The target is a lipocalin-like domain-containing protein from Bacteroidota.

Target sequence: MIRQIQFILLSISFFAITSCADSGPYEDENLDPDLIGEWQEQTTDDRREVITFDSEGRSAFFYLNVVTGVIEGQYQPMEWYTINNYLHQISQSAGVFVSEYDVTDSILTLDSGTPIAFIKQ

Starting binder sequence: LKINKNRDNEFTAEGYRIKLTKEPDEDAWEVEIFSPDGDALQEFSVEDNFDDDDLEMILEFAIKRL

Predicted structure:
């Protein structure tokens, strides 16, 4: 009686743990620390794209006039996470943007068809 | 950044005055920043998808560059 109950409880726990485990491929959402910070489009133009990432999964996109220091256009709050080398940014108004990214020596390259380079500020 | 609320959608931070106006027919807010003397210094739009922490980050970014 007691031995059978203990065996059944152990088996149930093992099955519950195994059943809750991933039984197929999946990828975890991360906040790649290499992305955290402020990134400015690598261009000679005065009006530049800026992307920010924080450690809480908060992102933003806006234009900055680097001569005047003024935010131009619309400041767009977003959420972000990475899966492997893919950046996901979520905008409530525009949906999800997925880019392949690379961070090397304070240069961020985002590619969703045409690569764009940003310099870390 | 210490933000003080003066009234609905009007704030003070670092001696600057900030006024938020809901844009008609848009999911966005106009942000206006004024000098202590009342001169308009900066104006930009923000998508209506921000919380108080976003607002603090926005104003800190903008005021730091004034």
């Amino acid at each position: 009686m007691i031995r059978q109950i203990q065996f059944i409880l152990l088996s149930i726990s093992f099955f519950a743990i195994t059943s809750c485990a991933d039984s197929g491929p999946y990828e975890d959402e991360n906040l790649d620390p290499d992305l955290i910070g402020e990134w400015q489009e690598q261009t000679t133009d005065d009006r530049r794209e800026v992307i920010t990432f924080d450690s809480e999964g908060r992102s933003a996109f806006f234009y900055l006039n680097v001569v005047t220091g003024v935010i131009e256009g619309q400041y767009q709050p977003m959420e972000w996470y990475t899966i492997n080398n893919y950046l996901h940014q979520i905008s409530q108004s525009a949906g999800v943007f997925v880019s392949e990214y690379d961070v090397t020596d304070s240069i961020l390259t985002l590619d969703s068809g045409t690569p764009i380079a940003f310099i870390k500020q | 950044l210490k933000i003080n609320k003066n009234r609905d959608n009007e704030f003070t931070a670092e001696g600057y005055r900030i006024k938020l106006t809901k844009e008609p027919d848009e999911d966005a807010w106009e942000v206006e920043i004024f000098s202590p003397d009342g001169d308009a210094l900066q104006e930009f739009s923000v998508e209506d998808n921000f919380d108080d922490d976003d607002l603090e980050m926005i104003l800190e970014f903008a005021i730091k560059r004034l």

All structures here are computed, and every verdict on binding is a prediction from a modeled interface, not a measurement.

Q: The reference, meaning the best design so far, begins as the starting binder. On its helix, F61 packs against target E38, F62, L64 and I71, while A62 grazes I71. If F to Y at position 61 and A to I at position 62 were adopted, would they be worth keeping?

A: No, predicted binding declines. The candidate has no reliably modeled placement, so contacts cannot explain the loss. Both side chains grow, and crowding is one possibility.

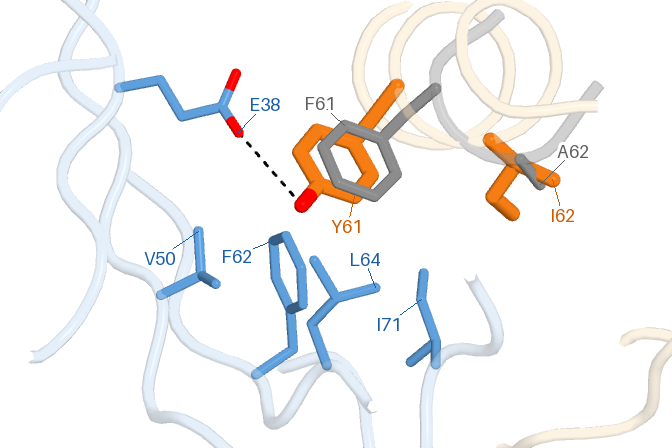
F to Y at position 61 and A to I at position 62 near target E38, F62, L64 and I71, with old side chains gray, new ones orange and target residues blue. Each close-up shows one of several predicted models, with close polar atoms joined by dashes; the description keeps to bonds found in a majority of the models.

Q: Binder loop residue N49 rests on target Q92, and F61 covers the patch around target F62 and I71. Weaker or stronger: the binder with N to G at position 49 and F to V at position 61?

A: Neither, by prediction, so the reference stays. G49 only brushes Q92, while V61 retains F62 and I71 but gives up E38 and L64. The large ring appears dispensable, though new contacts along the binder's strand may compensate.

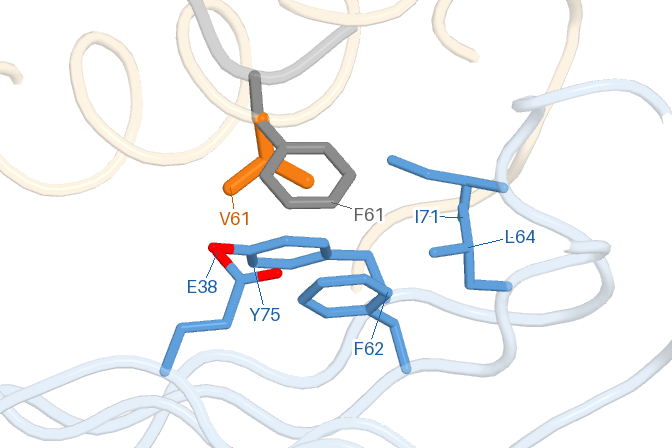
F to V at position 61, with target E38, F62, L64, I71 and Y75.

Q: Binder D51, in a loop, and D54, on the helix, both form salt bridges with target R58. Briefly: D to S at position 51 plus D to L at position 54, and binding?

A: No predicted effect, and neither is kept. Both bridges vanish, as does one from binder D53, while L54 packs on target P77. Exposed charge pairs may be worth little here, or the added packing may offset their loss.

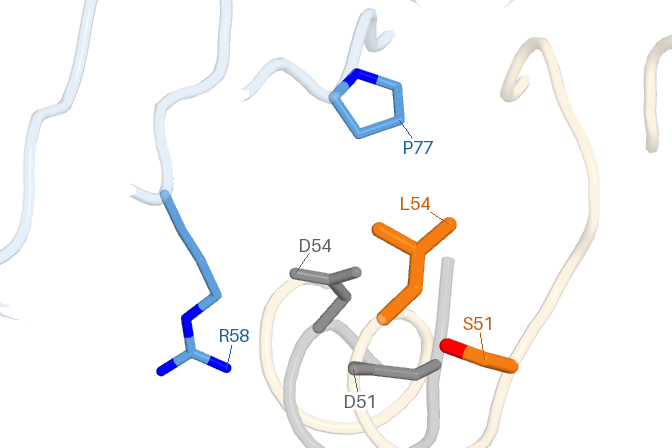
D to L at position 54 and D to S at position 51, with target R58 and P77.

Q: Binder strand residue S45 touches target Q74 and shares a backbone hydrogen bond with Y75. On the binder's helix, R65 forms a salt bridge with target E38 and touches G69. Evaluate the effect on affinity of S to Q at position 45 and R to H at position 65.

A: No discernible effect on predicted affinity, so the reference stands. Q45 adds hydrogen bonds to Q74 and the G73 backbone, while H65 keeps G69 but loses the salt bridge. Gains and losses may cancel.

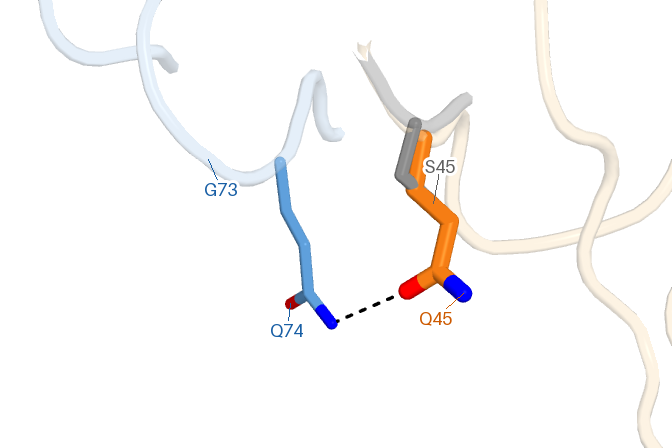
S to Q at position 45, with target G73 and Q74.

Q: Binder helix residue I58 packs against target Y75. Compare the candidate carrying I to M at position 58 with the reference: which binds more tightly?

A: The candidate, by a large predicted margin, and it becomes the reference. M58 still lies against Y75, while binder F44 now reaches that ring and binder V46 and D54 reach target P77. Similar contacts appear in candidates that gain nothing, so they are not the whole explanation. Flexible, unbranched methionine probably fits the tyrosine better than isoleucine does.

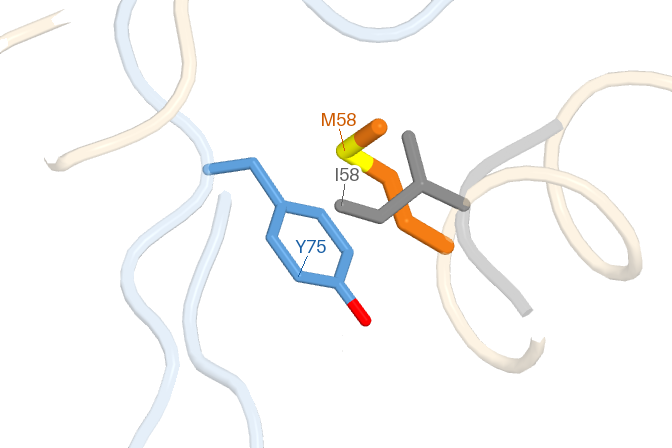
I to M at position 58, with target Y75.

Q: On the binder's helix, D53 forms a salt bridge with target R58, and F61 still covers target E38, F62, L64 and I71. Would D to G at position 53 and F to Q at position 61 leave the binder binding any differently?

A: Yes, more strongly in the prediction, and both replacements are carried forward. G53 hardly meets R58, but Q61 hydrogen-bonds to target T52 and Y75 and packs on Y75. Binder Q42 also gains a bond to the target I71 backbone, and binder E47 one to target S91. An amide plausibly suits the two hydroxyls near position 61, although neither replacement is tested alone.

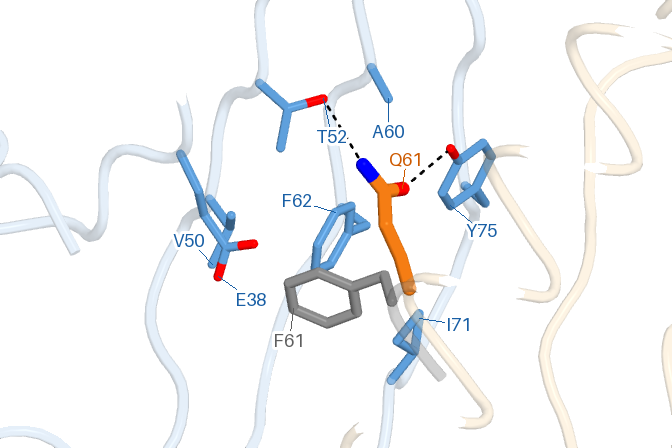
F to Q at position 61, with target T52, F62, I71 and Y75.

Q: Binder D27 sits in a loop with no lasting target contact. If D to Q at position 27 were adopted, would it be worth keeping?

A: No, predicted binding declines. Q27 makes no lasting contact either, so the interface offers no explanation. The aspartate might help shape the binder's own loop.

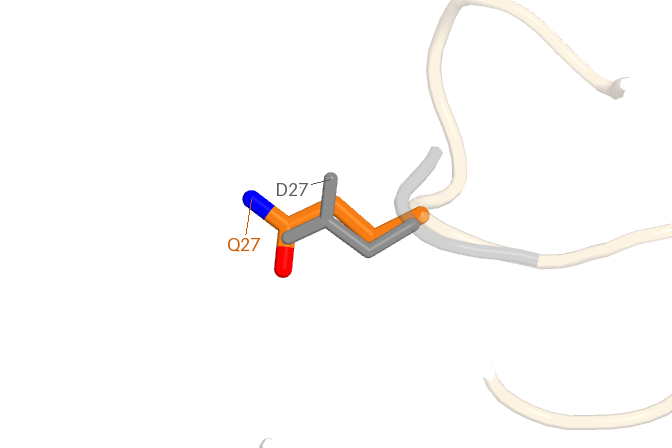
D to Q at position 27, with no target residue near enough to draw.

Q: On the binder's helix, M57 lies against target R58 and A60, and A62 grazes target I71. Weaker or stronger: the binder with M to A at position 57 and A to T at position 62?

A: Weaker, the prediction says, and the pair is dropped. A57 merely skims target Y75, T62 packs on I71, and binder Q61 and Q42 lose their recently gained hydrogen bonds. Either losing methionine's reach or wedging a branched residue into position 62 could unseat the helix.

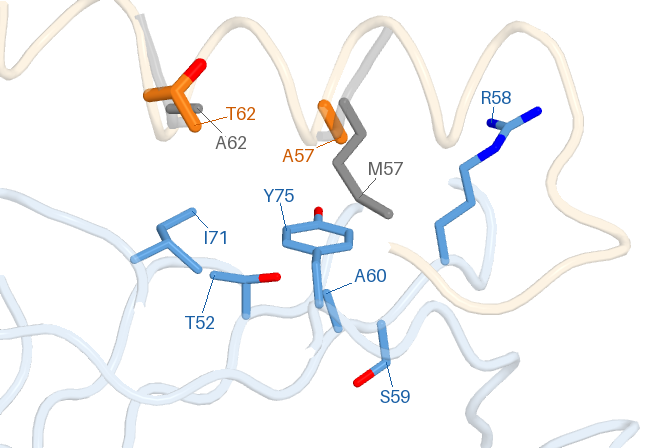
M to A at position 57 and A to T at position 62, with target R58, A60, I71 and Y75.

Q: On the binder's strand, E43 brushes target I71, while E47 pairs with the target Y75 backbone, packs on Q76 and hydrogen-bonds to S91 and S93. Briefly: E to R at position 43 plus E to S at position 47, and binding?

A: No predicted effect, so the reference remains. R43 stays marginal and S47 makes only glancing contacts. The glutamate's bonds to the target's loop apparently add little, perhaps because water competes for them.

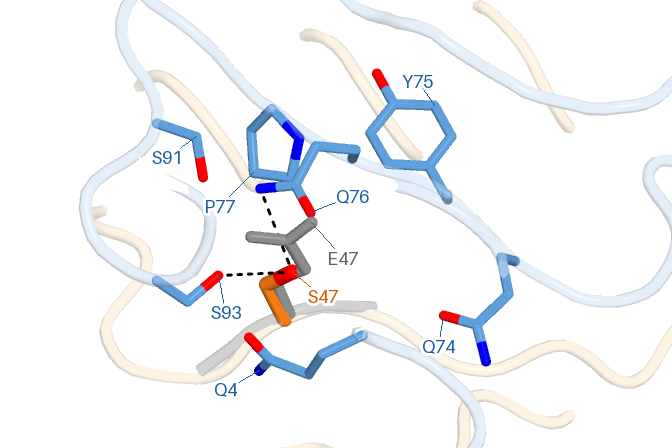
E to S at position 47, with target Y75, Q76, S91 and S93.

Q: Binder N49 now only grazes target Q92, and helix residue K64 forms a salt bridge with target E38. Evaluate the effect on affinity of N to Q at position 49 and K to M at position 64.

A: No discernible effect on computed affinity, and neither is retained. The longer Q49 packs on Q92, while M64 has no sustained contact. Again, a salt bridge seems expendable, unless the new packing masks its cost.

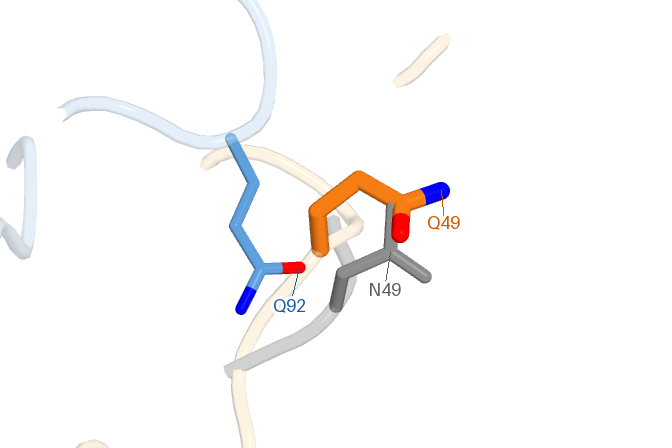
N to Q at position 49, with target Q92.

Q: Binder strand residue Q42 packs on target V70 and hydrogen-bonds to the I71 backbone, which neighboring E43 lies near. Compare the candidate carrying Q to L at position 42 and E to I at position 43 with the reference: which binds more tightly?

A: The reference does, by prediction, and it stays. L42 just brushes target G69 and V70, I43 has no stable contact, and the binder shifts, losing hydrogen bonds to target G73 and T52. Leucine cannot replace the amide's bond, which may anchor this end of the strand.

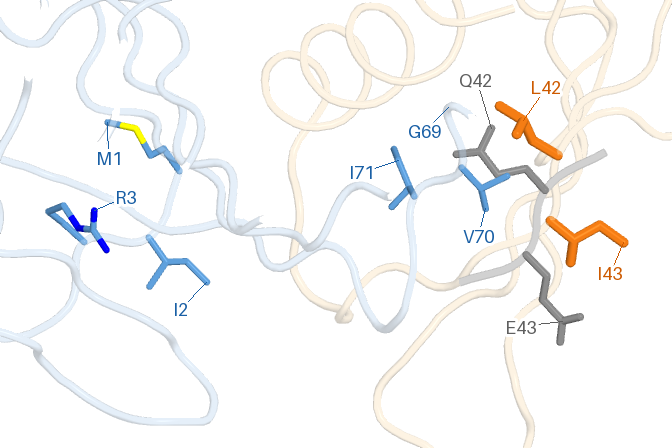
Q to L at position 42 and E to I at position 43, with target G69, V70 and I71.

Q: Binder loop residue F50 makes faint contact with target P77. Would F to L at position 50 leave the binder binding any differently?

A: No, essentially no differently in the model, so F50 stays. L50 is just as peripheral, and binder E47 loses its bond to target S91 without evident cost. An aromatic ring seems unnecessary here.

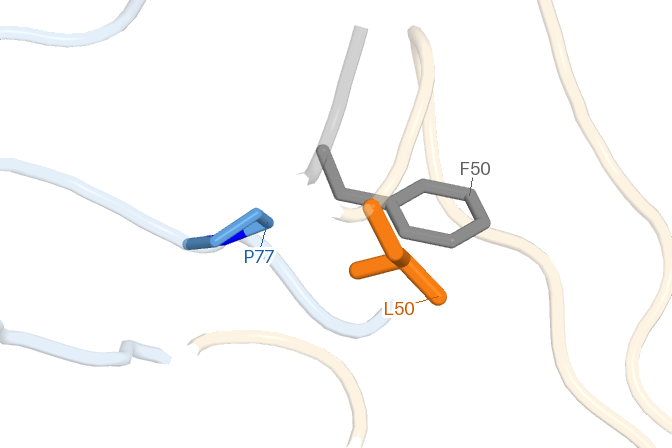
F to L at position 50, with target P77.

Q: Binder D27 lies off the interface, whereas strand residue F44 packs against target I71, E72 and Y75. If D to M at position 27 and F to L at position 44 were adopted, would they be worth keeping?

A: No, expected binding declines. M27 finds no steady partner, L44 reaches only I71, and binder S45 loses its backbone bond to target G73. Leucine may be too small to span this surface, but replacing D27 is already unfavorable alone, so the blame is uncertain.

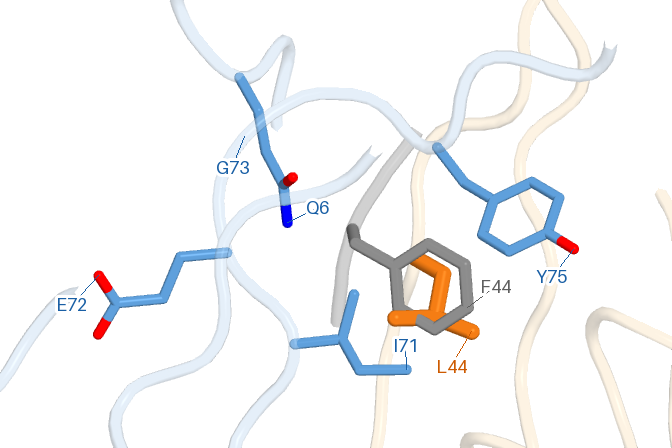
F to L at position 44, with target I71, E72, G73 and Y75.

Q: Binder Q42 engages target V70 and the I71 backbone. Weaker or stronger: the binder with only Q to F at position 42?

A: Weaker by prediction, so glutamine stays. F42 holds no steady contact, and the binder's bonds to target G73, S91 and T52 disappear. Together with the leucine result, this suggests that hydrogen bonding matters more here than hydrophobic bulk.

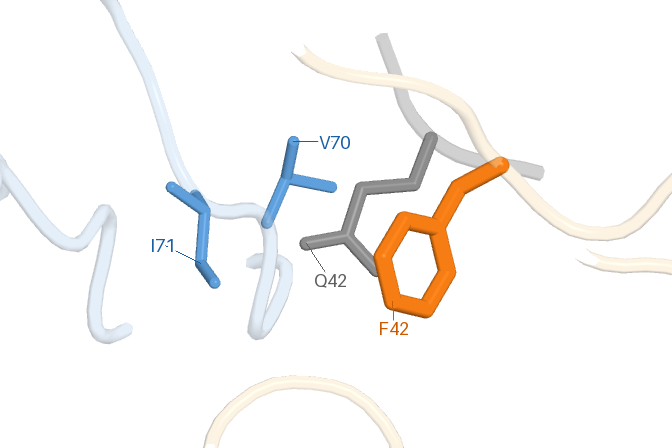
Q to F at position 42, with target V70 and I71.

Q: Binder strand residue V46 packs on target Y75 and P77, and N49 grazes target Q92. Briefly: V to I at position 46 plus N to H at position 49, and binding?

A: The pair improves predicted binding and joins the reference. I46 keeps both partners, its extra carbon perhaps filling the space better, and H49 packs on Q92. Glutamine at 49 makes that contact too without a net gain, which points tentatively to I46, but the two are not separated.

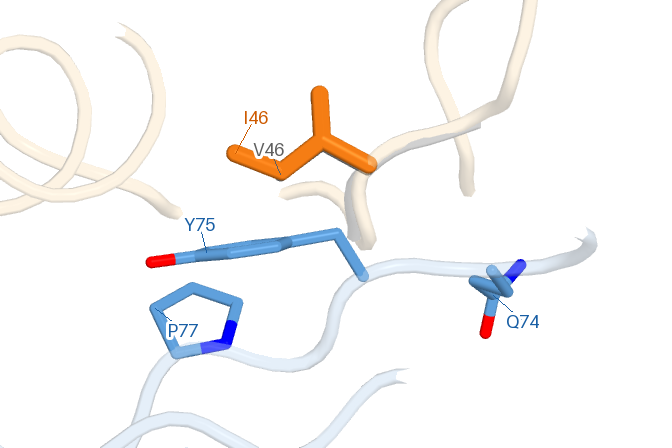
V to I at position 46, with target Q74, Y75 and P77.

Q: Binder G53 lies lightly against target R58, and Q61 hydrogen-bonds to target T52 and Y75. Evaluate the effect on affinity of G to D at position 53 and Q to R at position 61.

A: Predicted affinity decreases sharply, and the candidate is discarded. The binder docks differently, with D53 unengaged and R61 forming a salt bridge with target E49 and contacting target F61, Y63 and Q89. Earlier designs accommodate D53, so the likelier cause is a long, charged arginine that fits the original site poorly.

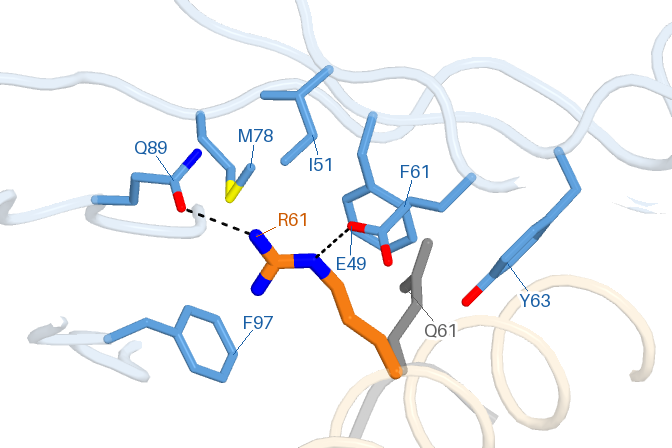
Q to R at position 61, with the reference binder overlaid on the candidate's model, beside target E49, F61, Y63 and Q89.

The best design overall has a confidently modeled interface and far better predicted binding than the start. It carries V to I at position 46, N to H at position 49, D to G at position 53, I to M at position 58 and F to Q at position 61.

Final binder sequence: LKINKNRDNEFTAEGYRIKLTKEPDEDAWEVEIFSPDGDALQEFSIEDHFDDGDLEMMLEQAIKRL

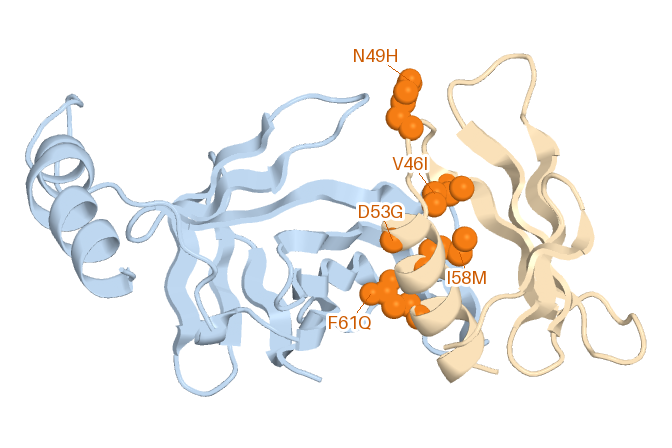
The whole final complex, with the target pale blue, the binder pale orange and side chains that differ from the start as orange spheres.

The predictions favor a binder that pairs its strand with the target backbone at G73 and Y75 and surrounds the Y75 ring. Methionine at binder position 58 has the clearest support. Around it, they favor an aromatic residue at 44, a branched hydrophobic one at 46 beside target P77, and a long side chain at 57, though these are tested only in pairs. Glutamine is preferred at 42, by target V70 and I71, and appears to suit 61, by target T52 and Y75.

Positions 47 and 50 look tolerant, as do the salt bridges to target R58 and E38, at least when those to only one partner are disturbed. The predictions argue against hydrophobic replacements at 42 and against replacing D27, and less certainly against arginine or tyrosine at 61 and branched residues at 62.